The target is a colicin D domain-containing protein from Haloferacaceae.

Target sequence, possibly a single domain: MGDRHRNSGASTPEKFKHASDFGVSGSWNKENKQKFKRALIDHITDSDTIVIDGTYHNKPVIHLFNTVTNNNVITSQSGEFISGWALSEDQKKHITTTGDL

Starting antibody Fv, numbered sequentially along each chain: VH: DVQLQESGPSLVKPSQTLSLTCSVTGDSKNFPFLSWIRKFPGNRLEYMGYVMGYGVAKYNPSLKSRISITRDTSKNQYYLDLNSVTTEDTATYYCANVGLYYWGQGTLVTVSA VL: DIVLTQSPATLSVTPGNSVSLSCRASQSVGSILHWYQQKSHESPRLLIKYASQLESGIPSRFRGRGRGTRFRLSINSVETEDFGMYFCQQSGHRNRTFGGGTKLEIK

The two are predicted to dock like this:
Amino acid sequence: MGDRHRNSGASTPEKFKHASDFGVSGSWNKENKQKFKRALIDHITDSDTIVIDGTYHNKPVIHLFNTVTNNNVITSQSGEFISGWALSEDQKKHITTTGDL
Amino acid sequence: DVQLQESGPSLVKPSQTLSLTCSVTGDSKNFPFLSWIRKFPGNRLEYMGYVMGYGVAKYNPSLKSRISITRDTSKNQYYLDLNSVTTEDTATYYCANVGLYYWGQGTLVTVSA
Amino acid sequence: DIVLTQSPATLSVTPGNSVSLSCRASQSVGSILHWYQQKSHESPRLLIKYASQLESGIPSRFRGRGRGTRFRLSINSVETEDFGMYFCQQSGHRNRTFGGGTKLEIK
Repeated sequence: MGDRHRNSGASTPEKFKHASDFGVSGSWNKENKQKFKRALIDHITDSDTIVIDGTYHNKPVIHLFNTVTNNNVITSQSGEFISGWALSEDQKKHITTTGDL
Repeated sequence: DVQLQESGPSLVKPSQTLSLTCSVTGDSKNFPFLSWIRKFPGNRLEYMGYVMGYGVAKYNPSLKSRISITRDTSKNQYYLDLNSVTTEDTATYYCANVGLYYWGQGTLVTVSA
Repeated sequence: DIVLTQSPATLSVTPGNSVSLSCRASQSVGSILHWYQQKSHESPRLLIKYASQLESGIPSRFRGRGRGTRFRLSINSVETEDFGMYFCQQSGHRNRTFGGGTKLEIK
């Protein structure tokens, strides 16, 4: 085992507001935080998730975008979770044409 | 500035495992997402797969049963293992970042009896 | 997998003339198609990202266009340093794939 997961940002209440987009409902608590972390891992490993090297708020990031669910997970270039949500059609257009959000 | 350097044997016998290392150096950058690509004789490029910061890798389905891409974040090193090689695996092997902007110099690996 | 078919396989040109290289995808890749140049004994170099965005440091004589399944790379007034291999590459679907390449050579 060479790597550790870097998803500490997923443990904050602000980032949990998007958990329902990933199929996790309910309040911010220990159980639902773990469910959300598992849902993010499932998203990242899904065969329909593509990797887009782009920007978020003009900063270089990695987008992990699922072309079926339209969910996007954003990490720093070092792999730390920044945010994630189901993209709107306009956001999907931007990310798939320029890599930018 | 980021530098990628492939290393490993230049000659591997059929049925053995081809093992390569990609070392990432330069001005303090970690690459949690690193790709391996190979170029066959005749200039055909094949994307082999990548590994990400969770230690999870995604592979080209044509290689899925034989390939492993792994990472040691403490050393900024990434590894390619390709099992049960044949002469058809002879190629120049490159590591690159996931955006394919930064590429290593490439290392030729010949599979020959 | 998305198959990228590049044509022509070889293109001979006299420096100063202009050329256009084609890349056709077997299914739509939207705009997530990139162009690379590879000269002898060098690693691939990104020229154009997202079909039409010129990468920093690449001469303006290079121009990309297209979307969906049909893409072109144009080089206006080819210079001697432009000879080499050109590859298209898609990242819009599961497995990233490259085209078979076009060799640009001196006529």

All structures and binding outcomes described here come from prediction, and none has been measured.

## Design 1: VH G53W

The change G53W in CDR-H2 is predicted to be neutral. VH Gly53 has no steady contact with the target, whereas tryptophan lies against target Arg6 and Gly79. There is apparently room for a large ring here, but filling it brings no clear advantage, and the starting Fv remains the running best.

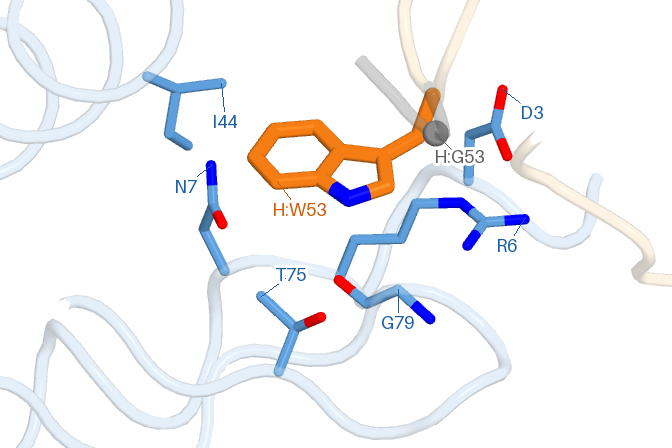
VH G53W near target Arg6 and Gly79, with the old side chain in gray, the new one in orange and target residues in blue. The close-ups each come from a single predicted structure, whose polar contacts are dashed; the discussion ignores those that don't recur across predictions.

## Design 2: VH M52F

M52F, one position earlier in CDR-H2, scores about level with the running best and is not kept. Methionine and phenylalanine both rest on target Ile44, and VH Lys58 picks up a contact with target Ser47. Either hydrophobic side chain, flexible or aromatic, seems to cover the isoleucine adequately.

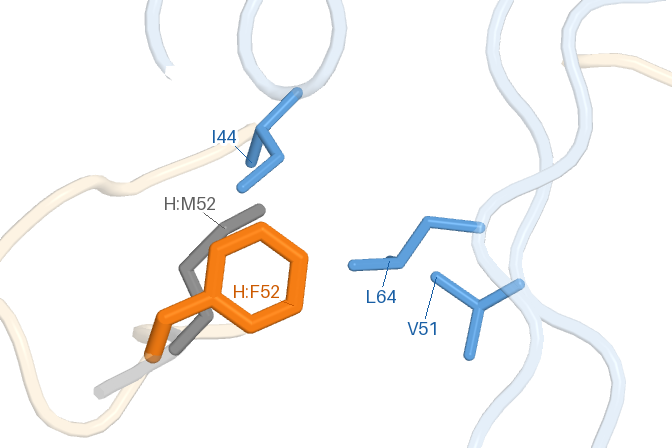
VH M52F with target Ile44, Val51 and Leu64.

## Design 3: VL G30Q

With G30Q in CDR-L1, the Fv is expected to be a stronger binder, and it becomes the running best. Glycine makes no consistent contact, while glutamine reaches target Thr96. Nearby, VL Ser31 gains a backbone-to-backbone hydrogen bond with that threonine, VL Ile32 meets target Ile52, and VL Tyr50 hydrogen-bonds to the backbone of target Asp53. The added side chain, perhaps helped by a less flexible backbone, may settle the loop against the target.

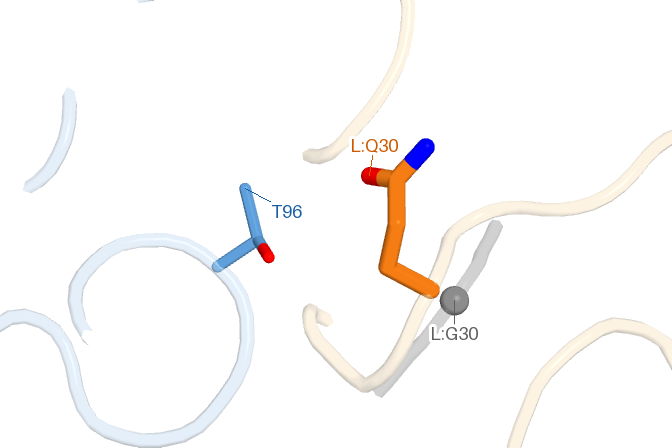
VL G30Q beside target Thr96.

## Design 4: VH K29T

K29T in CDR-H1 is computed to be neutral and is set aside. The lysine only grazes target Ser78, and the shorter threonine has no lasting contact, so this position appears peripheral. The backbone hydrogen bond between VL Ser31 and target Thr96 also disappears, without evident cost.

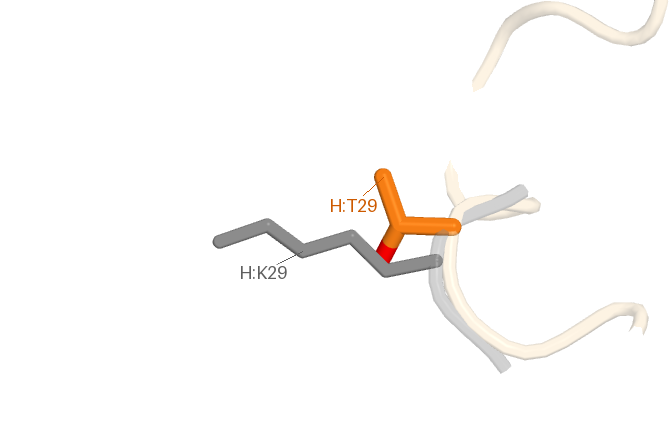
VH K29T, with no target residue near enough to be drawn.

## Design 5: VL Y50H

The design carrying Y50H in CDR-L2 scores about the same as the running best, which stands. Tyrosine lies against target Ile52, Thr97, Thr98 and Gly99 and bonds to the backbone of target Asp53. The smaller histidine retains only that bond and the Thr98 contact.

Elsewhere, hydrogen bonds form from VH Tyr101 to target Gln77 and from VL Gln53 to the backbone of target Thr98, while VL Arg96 loses its bond to the backbone of target Val51. These gains and losses may cancel.

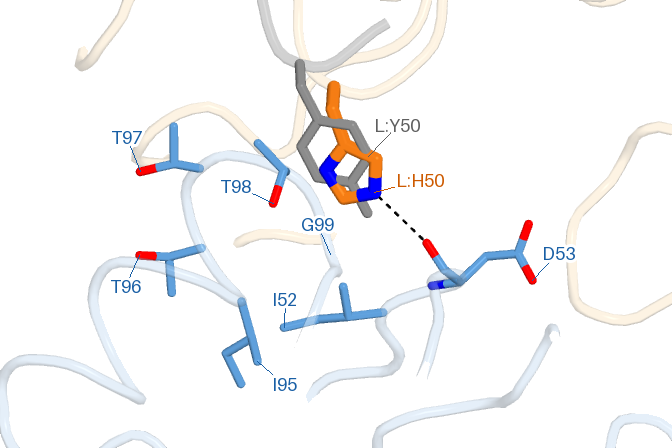
VL Y50H among target Ile52, Asp53, Thr97, Thr98 and Gly99.

## Design 6: VL R94E

R94E in CDR-L3 is predicted to be strongly deleterious and is rejected. Arginine forms a salt bridge with target Asp48, whereas glutamate only brushes target Ser47 and Ile50. The binder shifts on the target: VH Tyr54 and Val56 meet target Ile41 and Thr45, respectively, while VL Ser31 loses its bond to target Thr96 and VL Ile32 leaves target Ile52. Repulsion between the new carboxylate and the aspartate plausibly contributes.

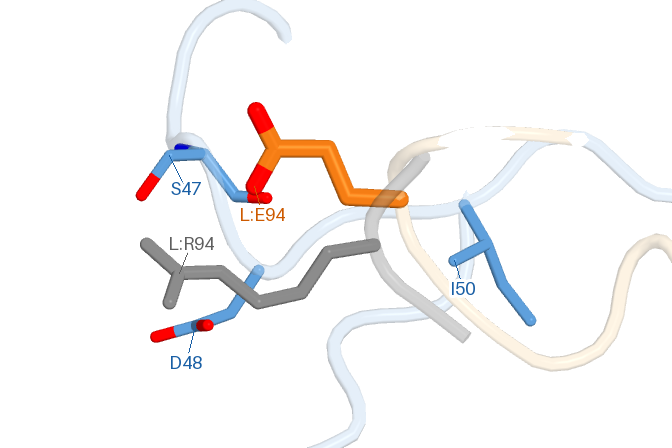
VL R94E with target Ser47, Asp48 and Ile50.

## Design 7: VH F33I

F33I in CDR-H1 is computed to be favorable and joins VL G30Q in the running best. Isoleucine preserves the contacts of phenylalanine with target Ile62 and Gly79, and its backbone now hydrogen-bonds to that of target Gln77. VH Val98 also reaches target Ile62. A more compact hydrophobic side chain may let the two backbones approach while still covering the nonpolar surface.

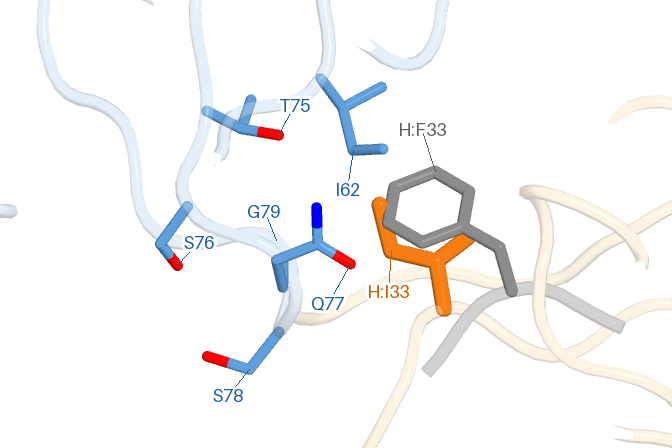
VH F33I with target Ile62, Gln77 and Gly79.

## Design 8: VL I32M

I32M in CDR-L1 is predicted to be neutral, so isoleucine stays. Both residues contact target Ile52 and Thr96. The longer methionine extends to target Ile50 as well, but VL Gln30 loses its contact with target Thr96. The position seems to tolerate a different hydrophobic shape without profiting from it.

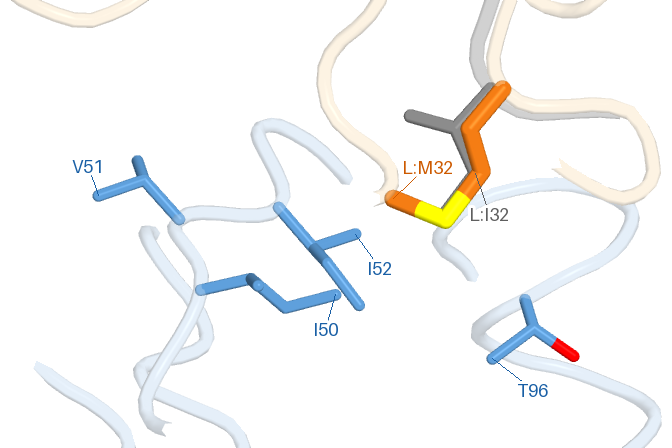
VL I32M near target Ile50, Ile52 and Thr96.

## Design 9: VL S31E

The neighboring change S31E scores on a par with the running best and is not carried forward. Serine and glutamate each sit against target Thr97, and VH Lys58 adds a contact with target Thr45. The new carboxylate finds no salt-bridge partner, consistent with a site that accepts the charge but makes no use of it.

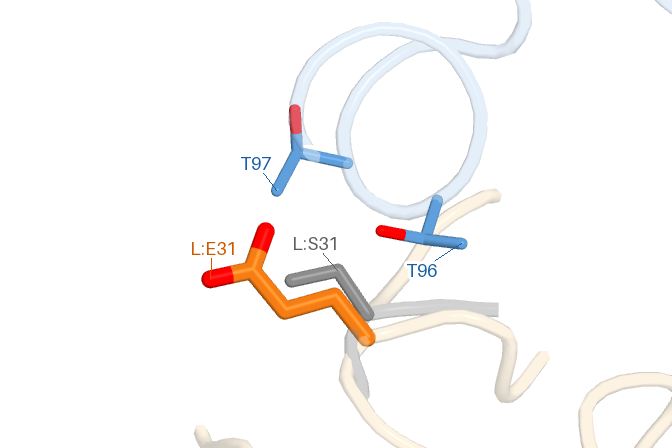
VL S31E beside target Thr96 and Thr97.

## Design 10: VL R94M

With R94M in CDR-L3, the Fv is expected to be a much weaker binder, and arginine is retained. In the running best, arginine hydrogen-bonds to target Ser47 and pairs with target Asp48. Methionine does neither and makes only marginal contact with target Ile50. Because an uncharged replacement also fares badly, repulsion cannot be the whole explanation at this position; the reach and polar contacts of arginine probably matter in themselves.

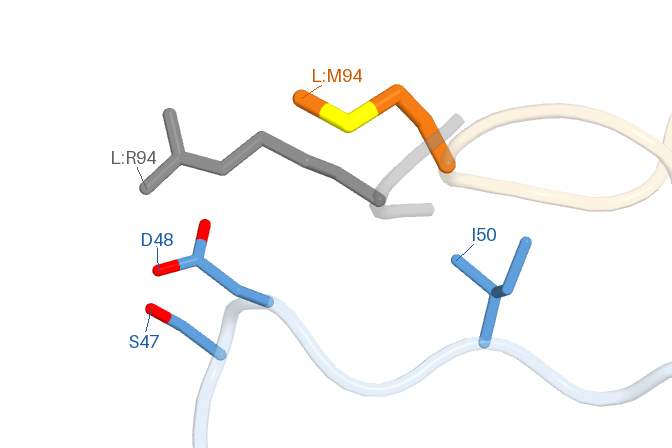
VL R94M with target Ser47, Asp48 and Ile50.

## Design 11: VH I33G

I33G in CDR-H1 scores below the running best and is discarded. Glycine gives up the contacts with target Ile62 and Gly79 and the backbone bond with target Gln77, and VH Val98 loses target Val51. New contacts of VH Pro32 with target Gln77 and VH Met52 with target Ile62 do not compensate. Although glycine has the atoms for the backbone bond, a side chain seems necessary to hold the loop in place.

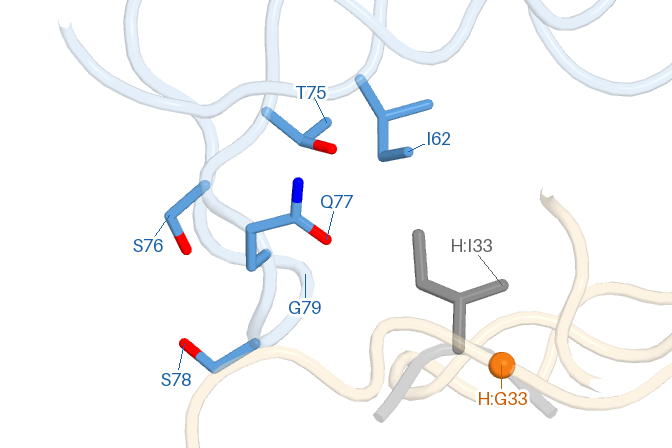
VH I33G with target Ile62, Gln77 and Gly79.

## Design 12: VH K58Y

K58Y in CDR-H2 is computed to be neutral, leaving the running best unchanged. Lysine donates hydrogen bonds to the backbone of target Asp46 and Thr49, while tyrosine has no steady contact. VL Arg94 also exchanges its salt bridge with target Asp48 for a bond to the backbone of target Asp46. The lysine's bonds may be worth little overall, as is common where water competes for the same groups.

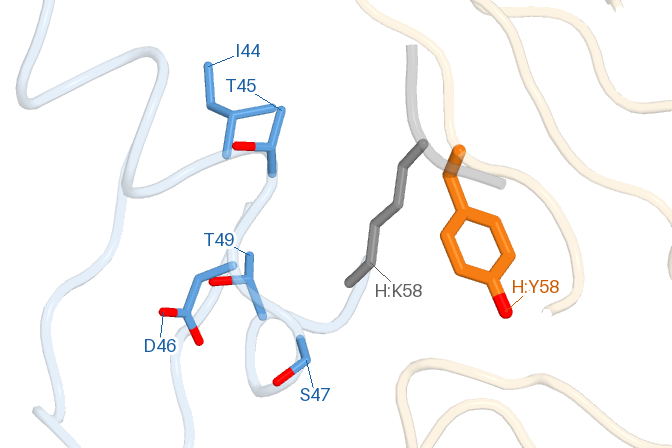
VH K58Y near target Thr45, Asp46, Ser47 and Thr49.

## Design 13: VL S91L

The design with S91L in CDR-L3 is far inferior by the score and is dropped. Serine lightly touches target Ile50 and Val51, leucine just skims Ile50, and VH Lys58 gains a contact with target Thr45. These small differences do not explain so large a loss. Leucine may be too bulky for this part of the loop, but that is conjecture.

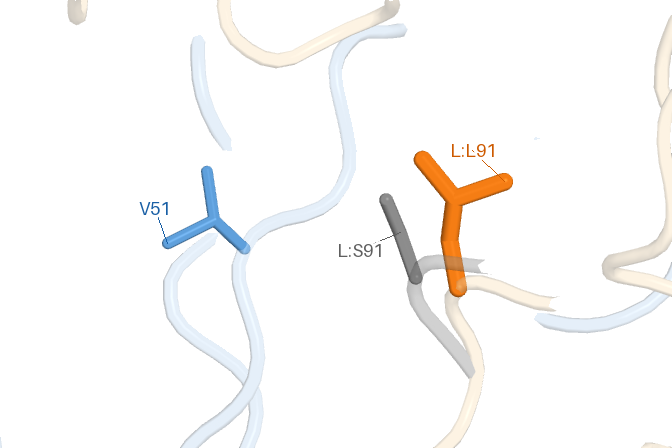
VL S91L beside target Val51.

## Design 14: VH K58M

K58M in CDR-H2 scores about level with the running best, and lysine stays. Methionine leans on target Thr45 in place of the bonds to the backbone of target Asp46 and Thr49, again suggesting that those are dispensable. The salt bridge between VL Arg94 and target Asp48 is once more lost without penalty, so the value of that arginine probably extends beyond this one ion pair.

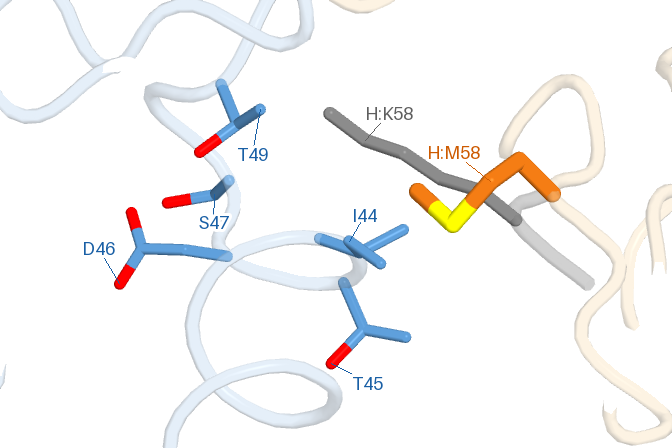
VH K58M near target Thr45, Asp46 and Thr49.

## Design 15: VL I32N

I32N in CDR-L1 is computed to be highly unfavorable and is not adopted. Asparagine replaces the packing against target Ile52 and Thr96 with a hydrogen bond to the Thr96 backbone. VL Gln30 also bonds to that threonine and VH Tyr54 meets target Asn7, while VL Tyr50 loses target Gly99. Since methionine is tolerated here, the likely cause is the loss of hydrophobic contact, which added hydrogen bonds do not repay.

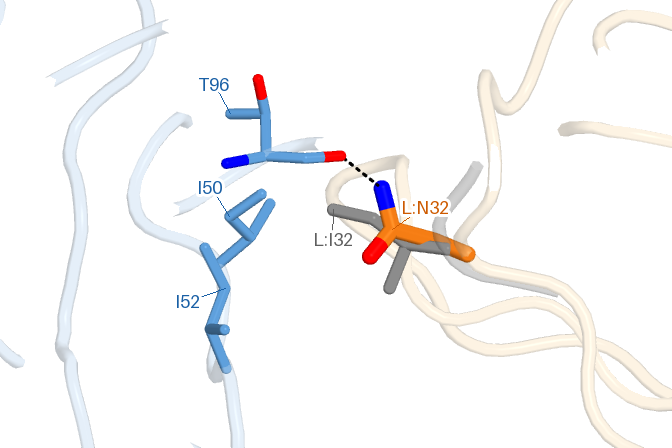
VL I32N with target Ile50, Ile52 and Thr96.

## Design 16: VL Y50T

Y50T in CDR-L2 scores far below the running best and is rejected. Tyrosine spans target Ile52, Thr98 and Gly99 and bonds to the backbone of target Asp53; threonine instead contacts target Pro60 as the binder moves.

VH Ile33 trades its interactions with target Ile62, Gln77 and Gly79 for target Leu64, while VH Asn97 and Tyr101 engage target Gln77. The short, branched threonine probably cannot reach the surface that tyrosine covers, and the disturbance extends to both chains.

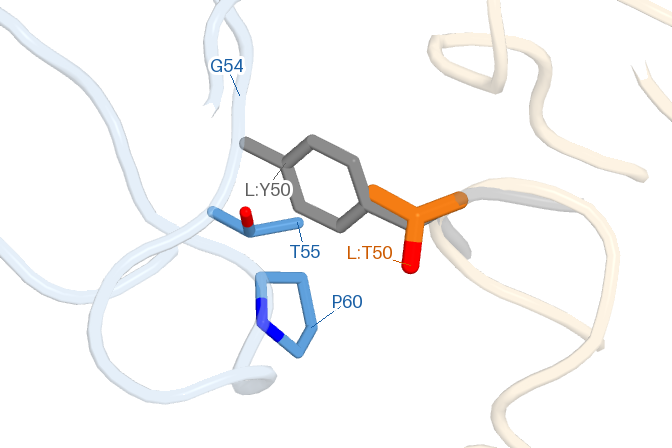
VL Y50T with target Gly54, Thr55 and Pro60, the previous binder superimposed on the new pose.

## Design 17: VH V98A

V98A in CDR-H3 is predicted to be deleterious, so valine is kept. It nestles against target Val51 and Ile62, both of which alanine scarcely reaches, and a new contact between VH Lys58 and target Ser47 does not offset the loss. Removing two methyl groups probably leaves this hydrophobic patch underfilled.

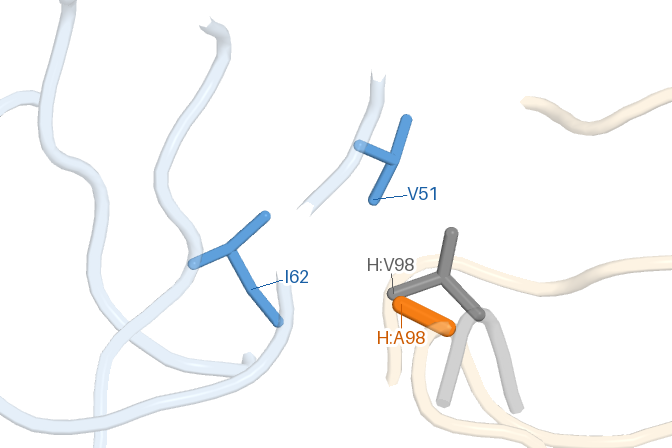
VH V98A with target Val51 and Ile62.

## Design 18: VL Y50M

Y50M in CDR-L2 is predicted to be beneficial and enters the running best. Methionine keeps the contacts with target Ile52 and Thr98 and adds Thr97, giving up Gly99 and the bond to the Asp53 backbone. VL Gln53 now bonds to the backbone of target Thr98, framework residue VL Arg67 bonds to target Thr97, and VH Lys58 contacts target Thr45.

Taken with the histidine and threonine results, this suggests that reaching the surface around target Thr98 matters more than an aromatic ring or its hydrogen bond. A flexible side chain may also let neighboring polar groups approach.

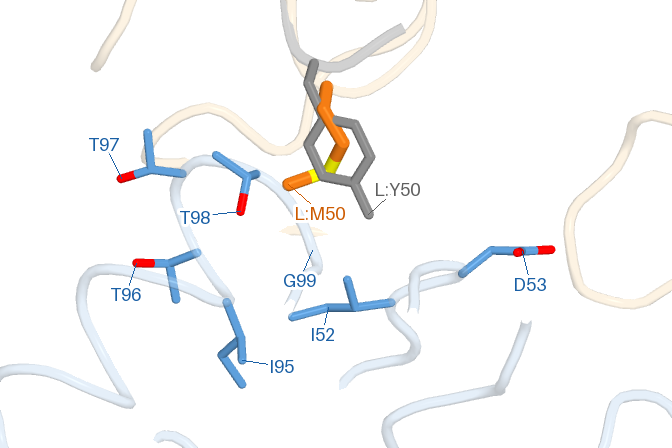
VL Y50M among target Ile52, Asp53, Thr97, Thr98 and Gly99.

## The resulting Fv and the target's preferences

The best design overall is design 18, which combines VH F33I with VL G30Q/Y50M. It is expected to be a much stronger binder than the starting Fv, and its interface is predicted with confidence.

Final sequence: VH: DVQLQESGPSLVKPSQTLSLTCSVTGDSKNFPILSWIRKFPGNRLEYMGYVMGYGVAKYNPSLKSRISITRDTSKNQYYLDLNSVTTEDTATYYCANVGLYYWGQGTLVTVSA VL: DIVLTQSPATLSVTPGNSVSLSCRASQSVQSILHWYQQKSHESPRLLIKMASQLESGIPSRFRGRGRGTRFRLSINSVETEDFGMYFCQQSGHRNRTFGGGTKLEIK

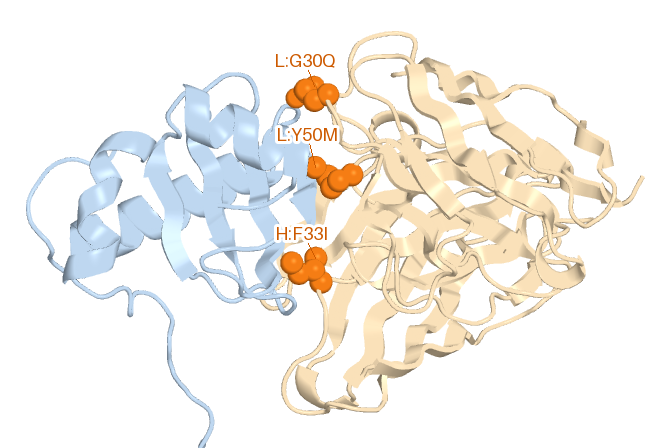
The final complex, with the target in pale blue, the binder in pale orange and the side chains from VH F33I and VL G30Q/Y50M as orange spheres.

The predictions favor medium-sized hydrophobic side chains over target Val51, Ile52 and Ile62. On VH, this means isoleucine at position 33, whose backbone also pairs with target Gln77, and valine at 98. On VL, it means isoleucine or methionine at 32 and methionine at 50, which link target Ile52 to the stretch from Thr96 to Thr98. At the margins, the favored residues are glutamine at VL 30, against target Thr96, and arginine at VL 94, facing target Ser47 and Asp48. VH positions 29, 52, 53 and 58 and VL position 31 appear indifferent to the replacements tried.

The largest predicted losses come from glutamate or methionine at VL 94, polar asparagine at VL 32, short threonine at VL 50 and bulkier leucine in place of VL Ser91. The predictions also argue against trimming VH Ile33 or Val98, favoring side chains large enough to keep the target's hydrophobic surface covered.